The target was UMP-CMP kinase from a bony vertebrate, an enzyme that phosphorylates pyrimidine nucleoside monophosphates.

Target sequence: MRPKVVFVLGGPGAGKGTQCARIVEKYGYTHLSAGELLRDERKNPDSQYGELIEKYIKDGKIVPVEITISLLRREMDQTMAANAQKNKFLIDGFPRNQDNLQGWNKTMDGKADVSFVLFFDCNNEVMKIFTCLHGLQTADGELLEKKIQTYLQSTKPIIDLYEEMGKVKKIDASKSVDEVFDEVVKIFDKEG

Starting minibinder sequence: SAIERWLEGQFRRYSRRFLRTWDKYEKGLQNGAPDDEEAQRLLRRLLRIAKRLRQLDEERKRAA

Predicted structure:
Amino acid sequence: MRPKVVFVLGGPGAGKGTQCARIVEKYGYTHLSAGELLRDERKNPDSQYGELIEKYIKDGKIVPVEITISLLRREMDQTMAANAQKNKFLIDGFPRNQDNLQGWNKTMDGKADVSFVLFFDCNNEVMKIFTCLHGLQTADGELLEKKIQTYLQSTKPIIDLYEEMGKVKKIDASKSVDEVFDEVVKIFDKEG
Amino acid sequence: SAIERWLEGQFRRYSRRFLRTWDKYEKGLQNGAPDDEEAQRLLRRLLRIAKRLRQLDEERKRAA
């Protein structure tokens, strides 16, 4: 039985965790947080990846995507081995860039069914920072806003790719928790 | 003037702090961390620094 996957995207403060918990309870999904898996693996003294992950994170380097996908796959495999009917997953915090998506497709094509992307749209905090920095330069003449532009441009191709394939379900995360969940329910009742 | 030099020094200090804090935020997100609460804390800090930089820039322009 192949796992069915929903990728959960959204900015900080979008309430992804609260919504994911409600989806788990109502629809029987298993919630996997890529960040929690990496943190937990760093703390596991028996892990083959723990020291490597710690080194990348301490150095401020990006953990190789193959490690993150291996952790996600291991958790899905273990969950389904314990109960084959628990084959539905919310993956939170992954993919976060095009390299993540390309690595997923290379590794997981034919091995998992990506149903859709659930996007909690709350990008206003980053835009506030962008607005504050507009036109400001370092002593070397570099625009401070450029870092934020690079970030915004790095996430757009993932949304665009899934939107082109018709897989993005976008939710206005600025509403109340209950109003946001009402929209989630409409999506999952239809798709789920 | 001493005021202009001080303001320029402050702007440089906060610019470096912004860039280091942004790098931490961006790399943490790409590694699947930090969690929502840590990400919110970093973004709030970034916004405070950005507002301070805007203020310092306006003060530099008035002092020039």
């Amino acid at each position: 039985m192949r796992p069915k996957v929903v990728f959960v995207l959204g900015g900080p403060g979008a309430g992804k965790g609260t919504q994911c918990a409600r989806i788990v309870e109502k629809y029987g999904y298993t919630h996997l947080s890529a960040g929690e898996l990496l943190r937990d693996e760093r703390k596991n003294p028996d892990s083959q990846y723990g020291e490597l992950i710690e080194k990348y994170i301490k150095d401020g380097k990006i953990v190789p995507v193959e490690i993150t996908i291996s952790l996600l796959r291991r958790e899905m495999d273990q969950t389904m081995a314990a109960n084959a009917q628990k084959n539905k997953f919310l993956i939170d915090g992954f993919p976060r860039n095009q390299d993540n998506l390309q690595g997923w497709n290379k590794t997981m094509d034919g091995k998992a069914d990506v149903s859709f992307v659930l996007f909690f749209d709350c990008n206003n905090e980053v835009m506030k920072i962008f607005t504050c920095l507009h036109g400001l330069q370092t002593a070397d003449g570099e625009l401070l806003e450029k870092k934020i532009q690079t970030y915004l441009q790095s996430t757009k191709p993932i949304i665009d790719l899934y939107e082109e394939m018709g897989k993005v379900k976008k939710i206005d995360a600025s509403k109340s928790v209950d109003e946001v969940f009402d929209e989630v329910v409409k999506i999952f009742d239809k798709e789920g | 003037s001493a005021i202009e030099r001080w303001l320029e020094g402050q702007f440089r200090r906060y610019s470096r702090r912004f860039l280091r804090t942004w790098d931490k935020y961006e790399k943490g997100l790409q590694n699947g961390a930090p969690d929502d609460e840590e990400a919110q804390r970093l973004l709030r800090r970034l916004l405070r620094i950005a507002k301070r930089l805007r203020q310092l820039d306006e003060e530099r322009k008035r002092a020039a």

The site on the kinase combined loops around P12, G60–V63, R96 and L136 with helical surfaces bearing R39, I129, L133 and L144–Y151. The binder had 64 residues, in two helices joined by a loop. All structures and binding effects described here were computed, and none was measured.

The first design was D36P/L53G. In binder helix 2, D36 had grazed target P12, K16 and G17, and L53 had grazed target L133, L136 and L144. The predicted binding outlook was negative relative to the start. Neither new residue kept a steady contact, the pose shifted, and binder F18 left target I129 and L133. Proline and glycine can both disturb a helix, so either may have been responsible.

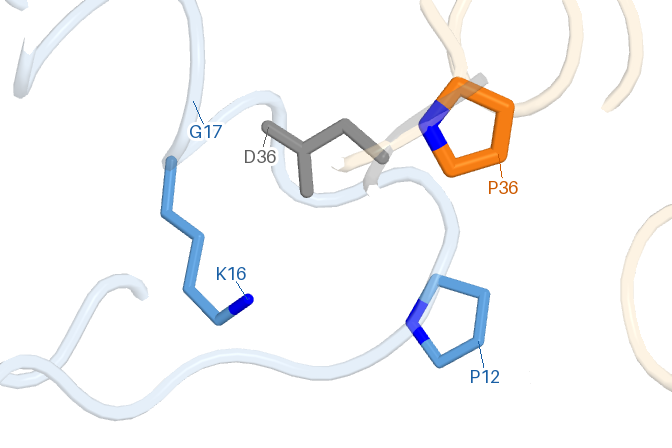
D36P beside target P12, K16 and G17, with the old side chain gray, the new one orange and target residues blue. Here and below, any dashes link polar atoms that lie close in one sampled model; only those that persist from model to model count as bonds in the text.

In Y25F/K51E, binder Y25 had rested on target P12, while K51 had only brushed target C132. This binder was expected to bind more avidly than the start and became the best design so far. F25 reached target Y151 as well as P12, and E51 stayed marginal. Dropping the hydroxyl may have suited this nonpolar patch, though neither substitution was tested alone.

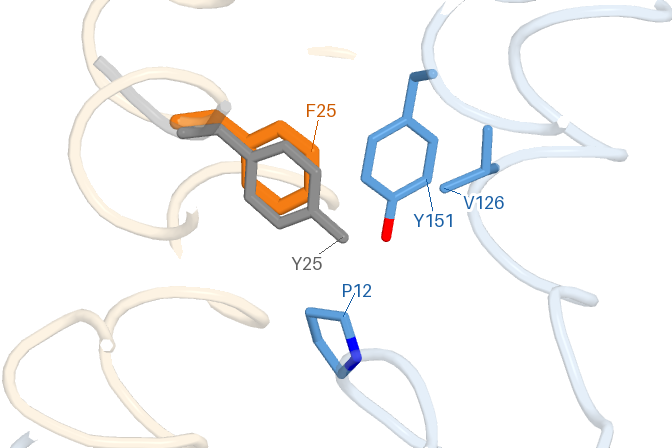
Y25F with target P12, V126 and Y151.

F18S/N31H replaced binder F18, which lay against target I129, L133 and L144, and N31, which nestled among target I57, I62 and V63 and hydrogen-bonded to the backbone of K61 and V63. The pair was predicted to be strongly affinity-reducing. S18 barely reached target L144, H31 had no lasting contact, and the pose moved. Losing both a hydrophobic anchor and a polar one probably explained the large drop.

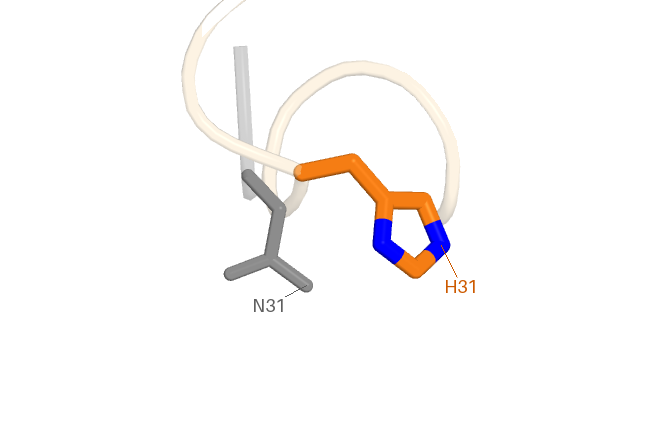
N31H, with the old binder laid onto the new pose and no target residue close enough to draw.

F25I removed the binder ring that met target P12 and Y151. Per the model, binding moved downward from the best design so far. I25 only skimmed P12, suggesting that a shorter, branched side chain could not span the patch.

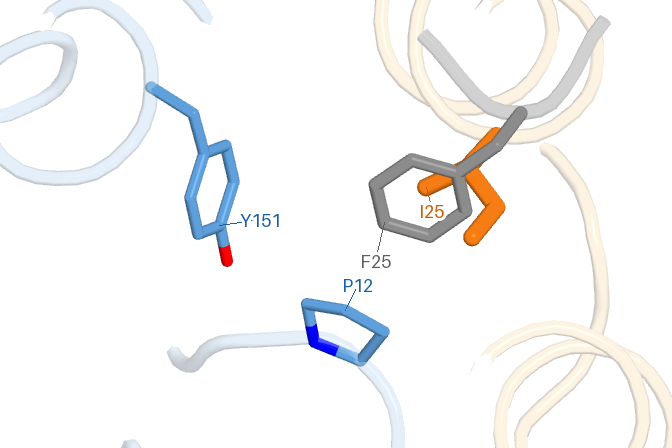
F25I with target P12 and Y151.

N31Y/R54Q altered binder residues that bonded to the target backbone, N31 at K61 and V63, and R54 at C132 and H134. Built from the best design so far, it was the weaker binder in the prediction. Y31 merely grazed target R39, and Q54 touched C132 without a hydrogen bond. The missing backbone bonds were the likely cost.

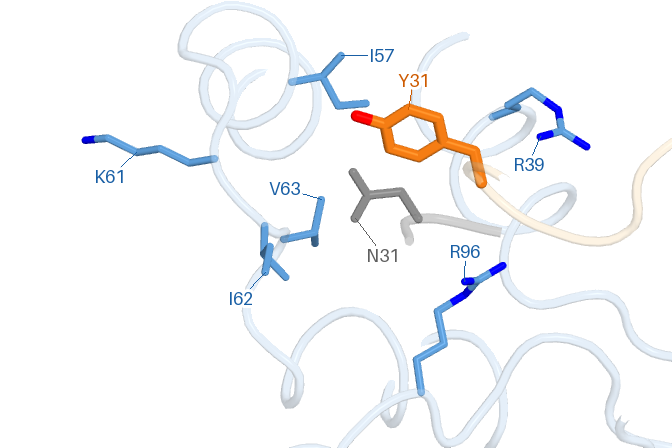
N31Y with target R39, I57, K61, I62, V63 and R96.

Next came E26L/N31Q/D57L. Binder E26 had brushed target Y151, N31 had held the target's K61–V63 backbone, and D57 had leaned on target L136. With these substitutions, the modelled hold loosened greatly. L26 stayed peripheral and L57 added target T138, but Q31 lost steady contact, and binder L29 lost its bond to target R96. Glutamine keeps the amide, so its extra length may have spoiled the fit, although the other substitutions could have contributed.

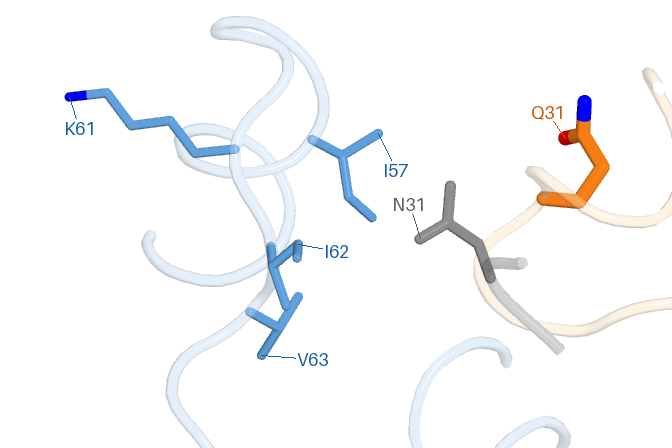
N31Q with target I57, K61, I62 and V63.

In W6Y/L29R, binder W6 had no stable contact, while L29 touched target P12 and Y151 and bonded through its backbone to R96. The predicted outlook was neutral, and the pair was not kept. Y6 remained off the interface. R29 lost P12 and brought its positive charge near target R96, yet retained Y151 and the backbone bond, which perhaps sufficed.

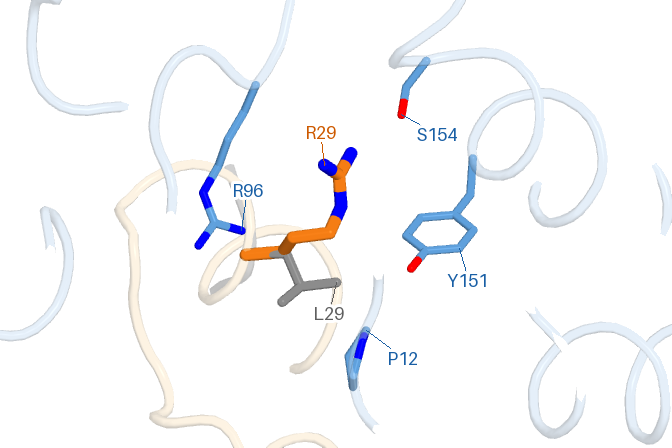
L29R with target P12, R96, Y151 and S154.

L7Y changed a binder residue with no persistent target contact. The variant was expected to bind less avidly than the best design so far. Y7 made no steady contact either; binder F11 left target L136, and binder R60 gained a bond to the backbone of target Q137. The contacts offered no clear explanation.

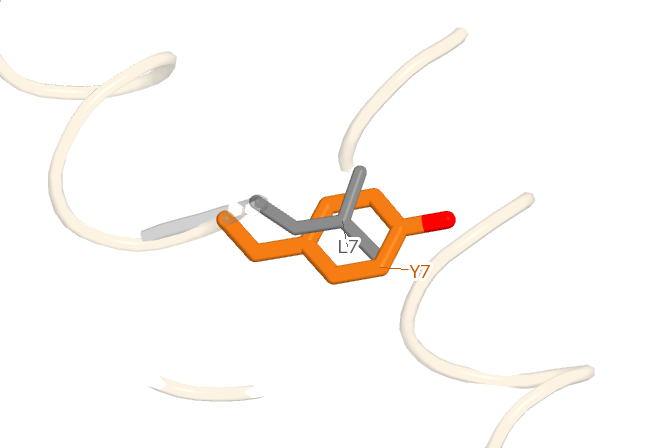
L7Y, with the old binder overlaid on the new pose and no target residue near enough to show.

L43A/K61Y replaced binder L43, seated against target P12, V126 and I129, and binder K61, which grazed target Q137. The computation marked it as affinity-reducing. A43 scarcely reached target E125 and I129, and Y61 had no steady partner. Lost hydrophobic bulk at position 43 seemed the likelier cause.

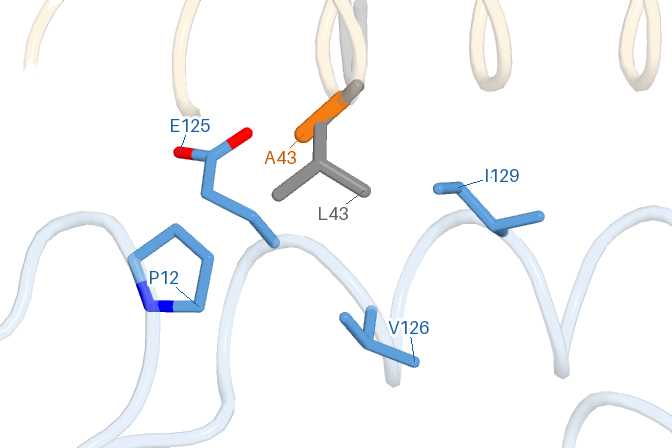
L43A with target P12, E125, V126 and I129.

E26K reversed the charge of a binder residue that lightly touched target Y151. Modelled binding moved downward. K26 lost that contact, and binder S15, F18 and L19 lost target D140, L144 and L143, respectively. Helix 1 may have sat less well with another positive charge.

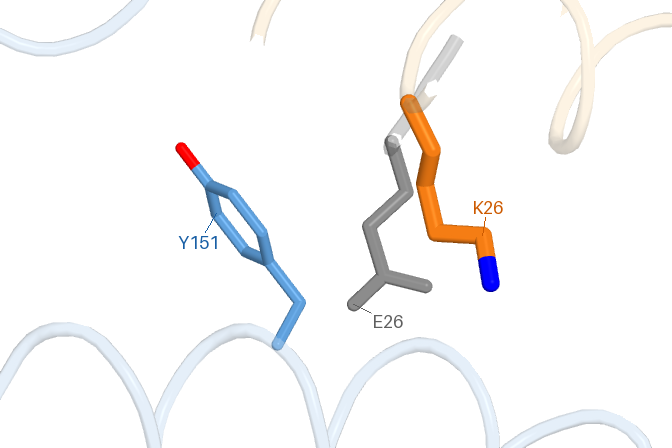
E26K with target Y151.

In F11Q/K27I/A33L, binder F11 had covered target L136, T138 and D140, K27 had met target G60, and A33 had brushed target R39. The variant was predicted to be neither stronger nor weaker and was set aside. Q11 kept only T138, I27 added target K61, and L33 lay against target G35, L38 and I57, its backbone bonding to R39. Gains at the binder loop may have offset losses at position 11.

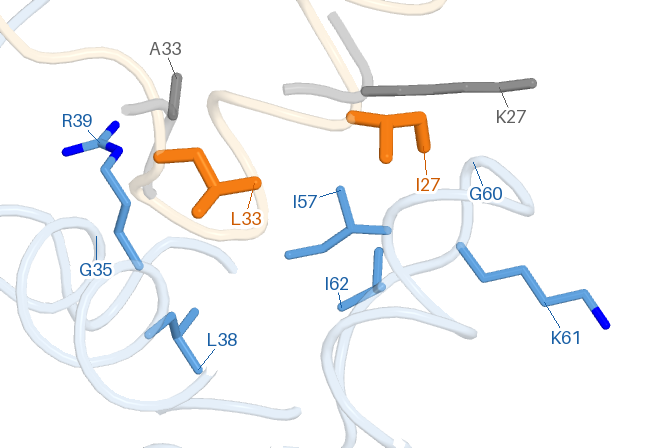
A33L and K27I with target G35, L38, R39, I57, G60, K61 and I62.

P34I replaced a binder loop proline that scarcely met target R39. With it, the predicted hold tightened, and this became the best design so far. The backbone of I34 hydrogen-bonded to R39, while binder F18 gained target I148 and binder K27 gained target I62. Release from proline's ring may have let the loop settle, so the benefit need not be specific to isoleucine.

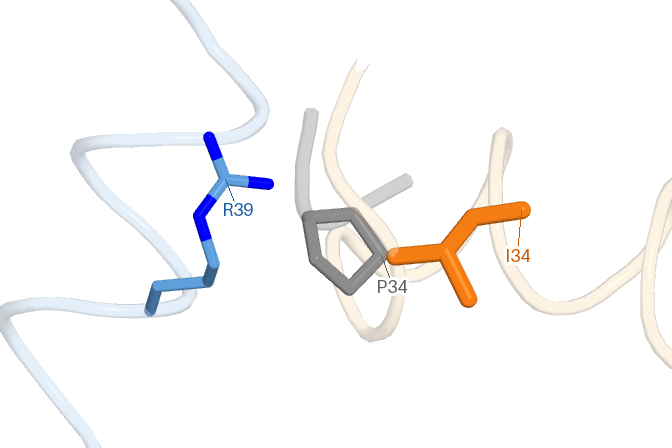
P34I with target R39.

F11M/K27L changed binder F11, still on target L136, T138 and D140, and K27, which now touched target G60 and I62 and bonded to the G60 backbone. The computed binding outlook was neutral, and neither was retained. M11 held only T138, and L27 made glancing contacts. A new salt bridge from binder D23 to target K147 may have helped compensate.

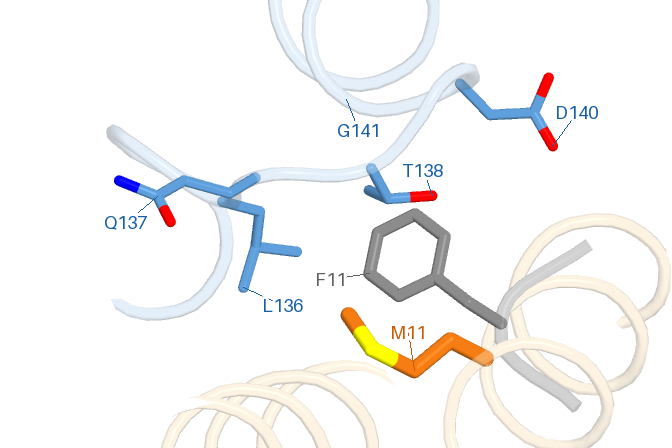
F11M with target L136, Q137, T138, D140 and G141.

In S15E/W22F/A33D, binder S15 had touched target D140, W22 had lain across target K147, I148 and Y151, and A33 had met target I57. This binder was expected to bind more avidly and became the best design so far. E15 contacted target T138 and bonded to the A139 backbone, while binder R12 engaged target Q137 and A139. F22 kept the tryptophan's partners, and D33 formed a salt bridge with target R42. The added polar contacts plausibly helped, but the substitutions came together.

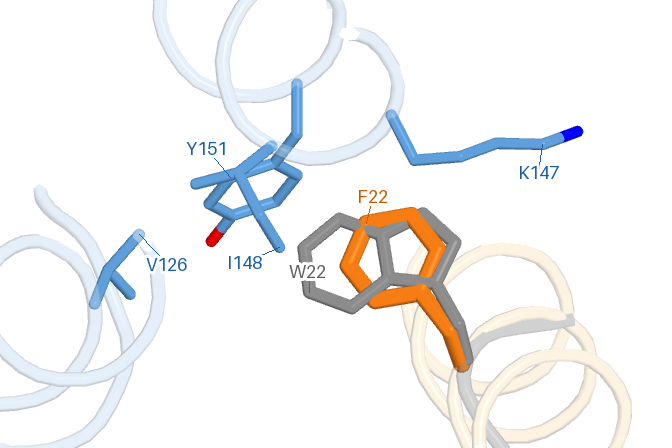
W22F with target V126, K147, I148 and Y151.

D33A/L46A removed the binder aspartate paired with target R42 and a leucine that grazed target I129. It was predicted to be affinity-neutral and was not carried forward. A33 still touched target I57, and A46 remained marginal. Both the salt bridge and the bond from binder E15 to target A139 disappeared, suggesting that neither was essential.

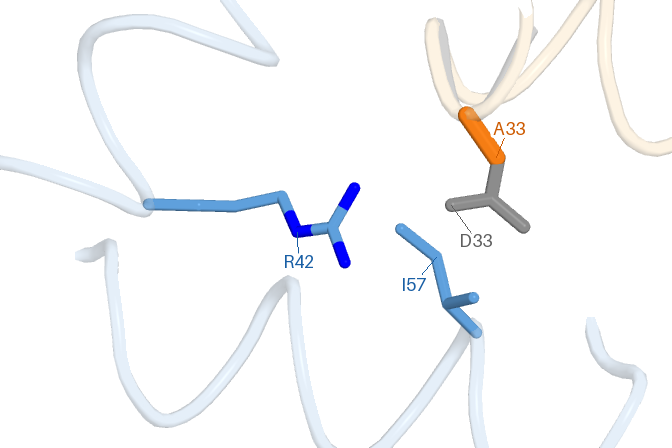
D33A with target R42 and I57.

D36E lengthened a binder side chain that bonded to the backbone of target G13. Per the model, binding moved neither up nor down, and D36 stayed. E36 kept the bond and reached target P12, while binder Q40 lost G13, apparently an even exchange.

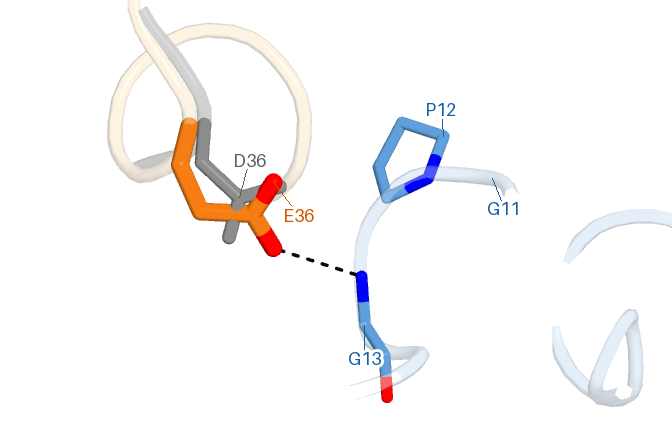
D36E with target G11, P12 and G13.

L29V shortened the binder leucine that rested on target P12 and bonded through its backbone to R96. Built from the best design so far, it was computed to be the weaker binder. V29 kept the bond but lost P12, and binder K27 came away from target G60 and I62. Arginine had also lost P12 without an evident penalty, so valine's short, β-branched shape, less suited to a helix, was perhaps the problem.

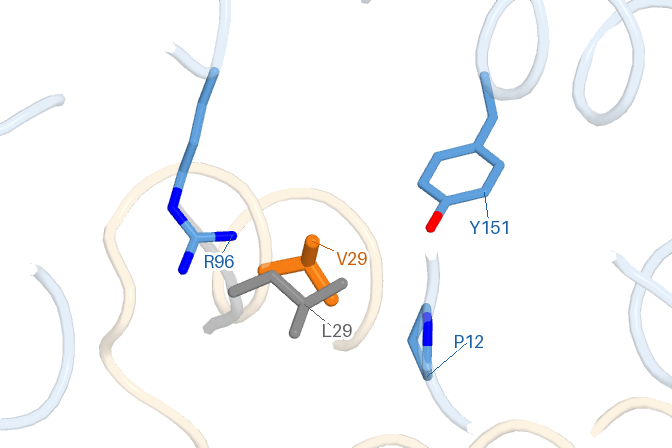
L29V with target P12, R96 and Y151.

The best design overall carried S15E/W22F/Y25F/A33D/P34I/K51E. It was predicted to bind far better than the start, with a confidently modelled interface.

Final sequence: SAIERWLEGQFRRYERRFLRTFDKFEKGLQNGDIDDEEAQRLLRRLLRIAERLRQLDEERKRAA

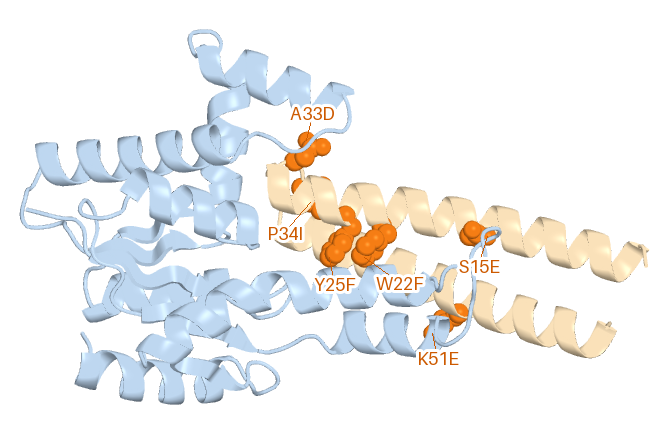
The whole final complex, with the target pale blue, the binder pale orange and side chains that differ from the start as orange spheres.

The predictions favored a hydrophobic binder face: F18 and L47 toward target I129, L19 toward L144, an aromatic ring at 22 toward K147, I148 and Y151, and phenylalanine at 25 between target P12 and Y151. They also favored a long side chain at binder position 29 and probably leucine's bulk at 43.

Around that face, the favored designs hydrogen-bonded to target loop backbones through binder N31, R54 and either acidic residue at 36. Every design replacing N31 fared worse, though none replaced it alone. Isoleucine was preferred to proline at binder position 34, while 11, 27 and 33 tolerated varied side chains in the combinations tried. The predictions argued against isoleucine at 25, valine at 29, lysine at 26 and tyrosine at 7 and, less directly, against shrinking the hydrophobic anchors or placing proline and glycine in helix 2.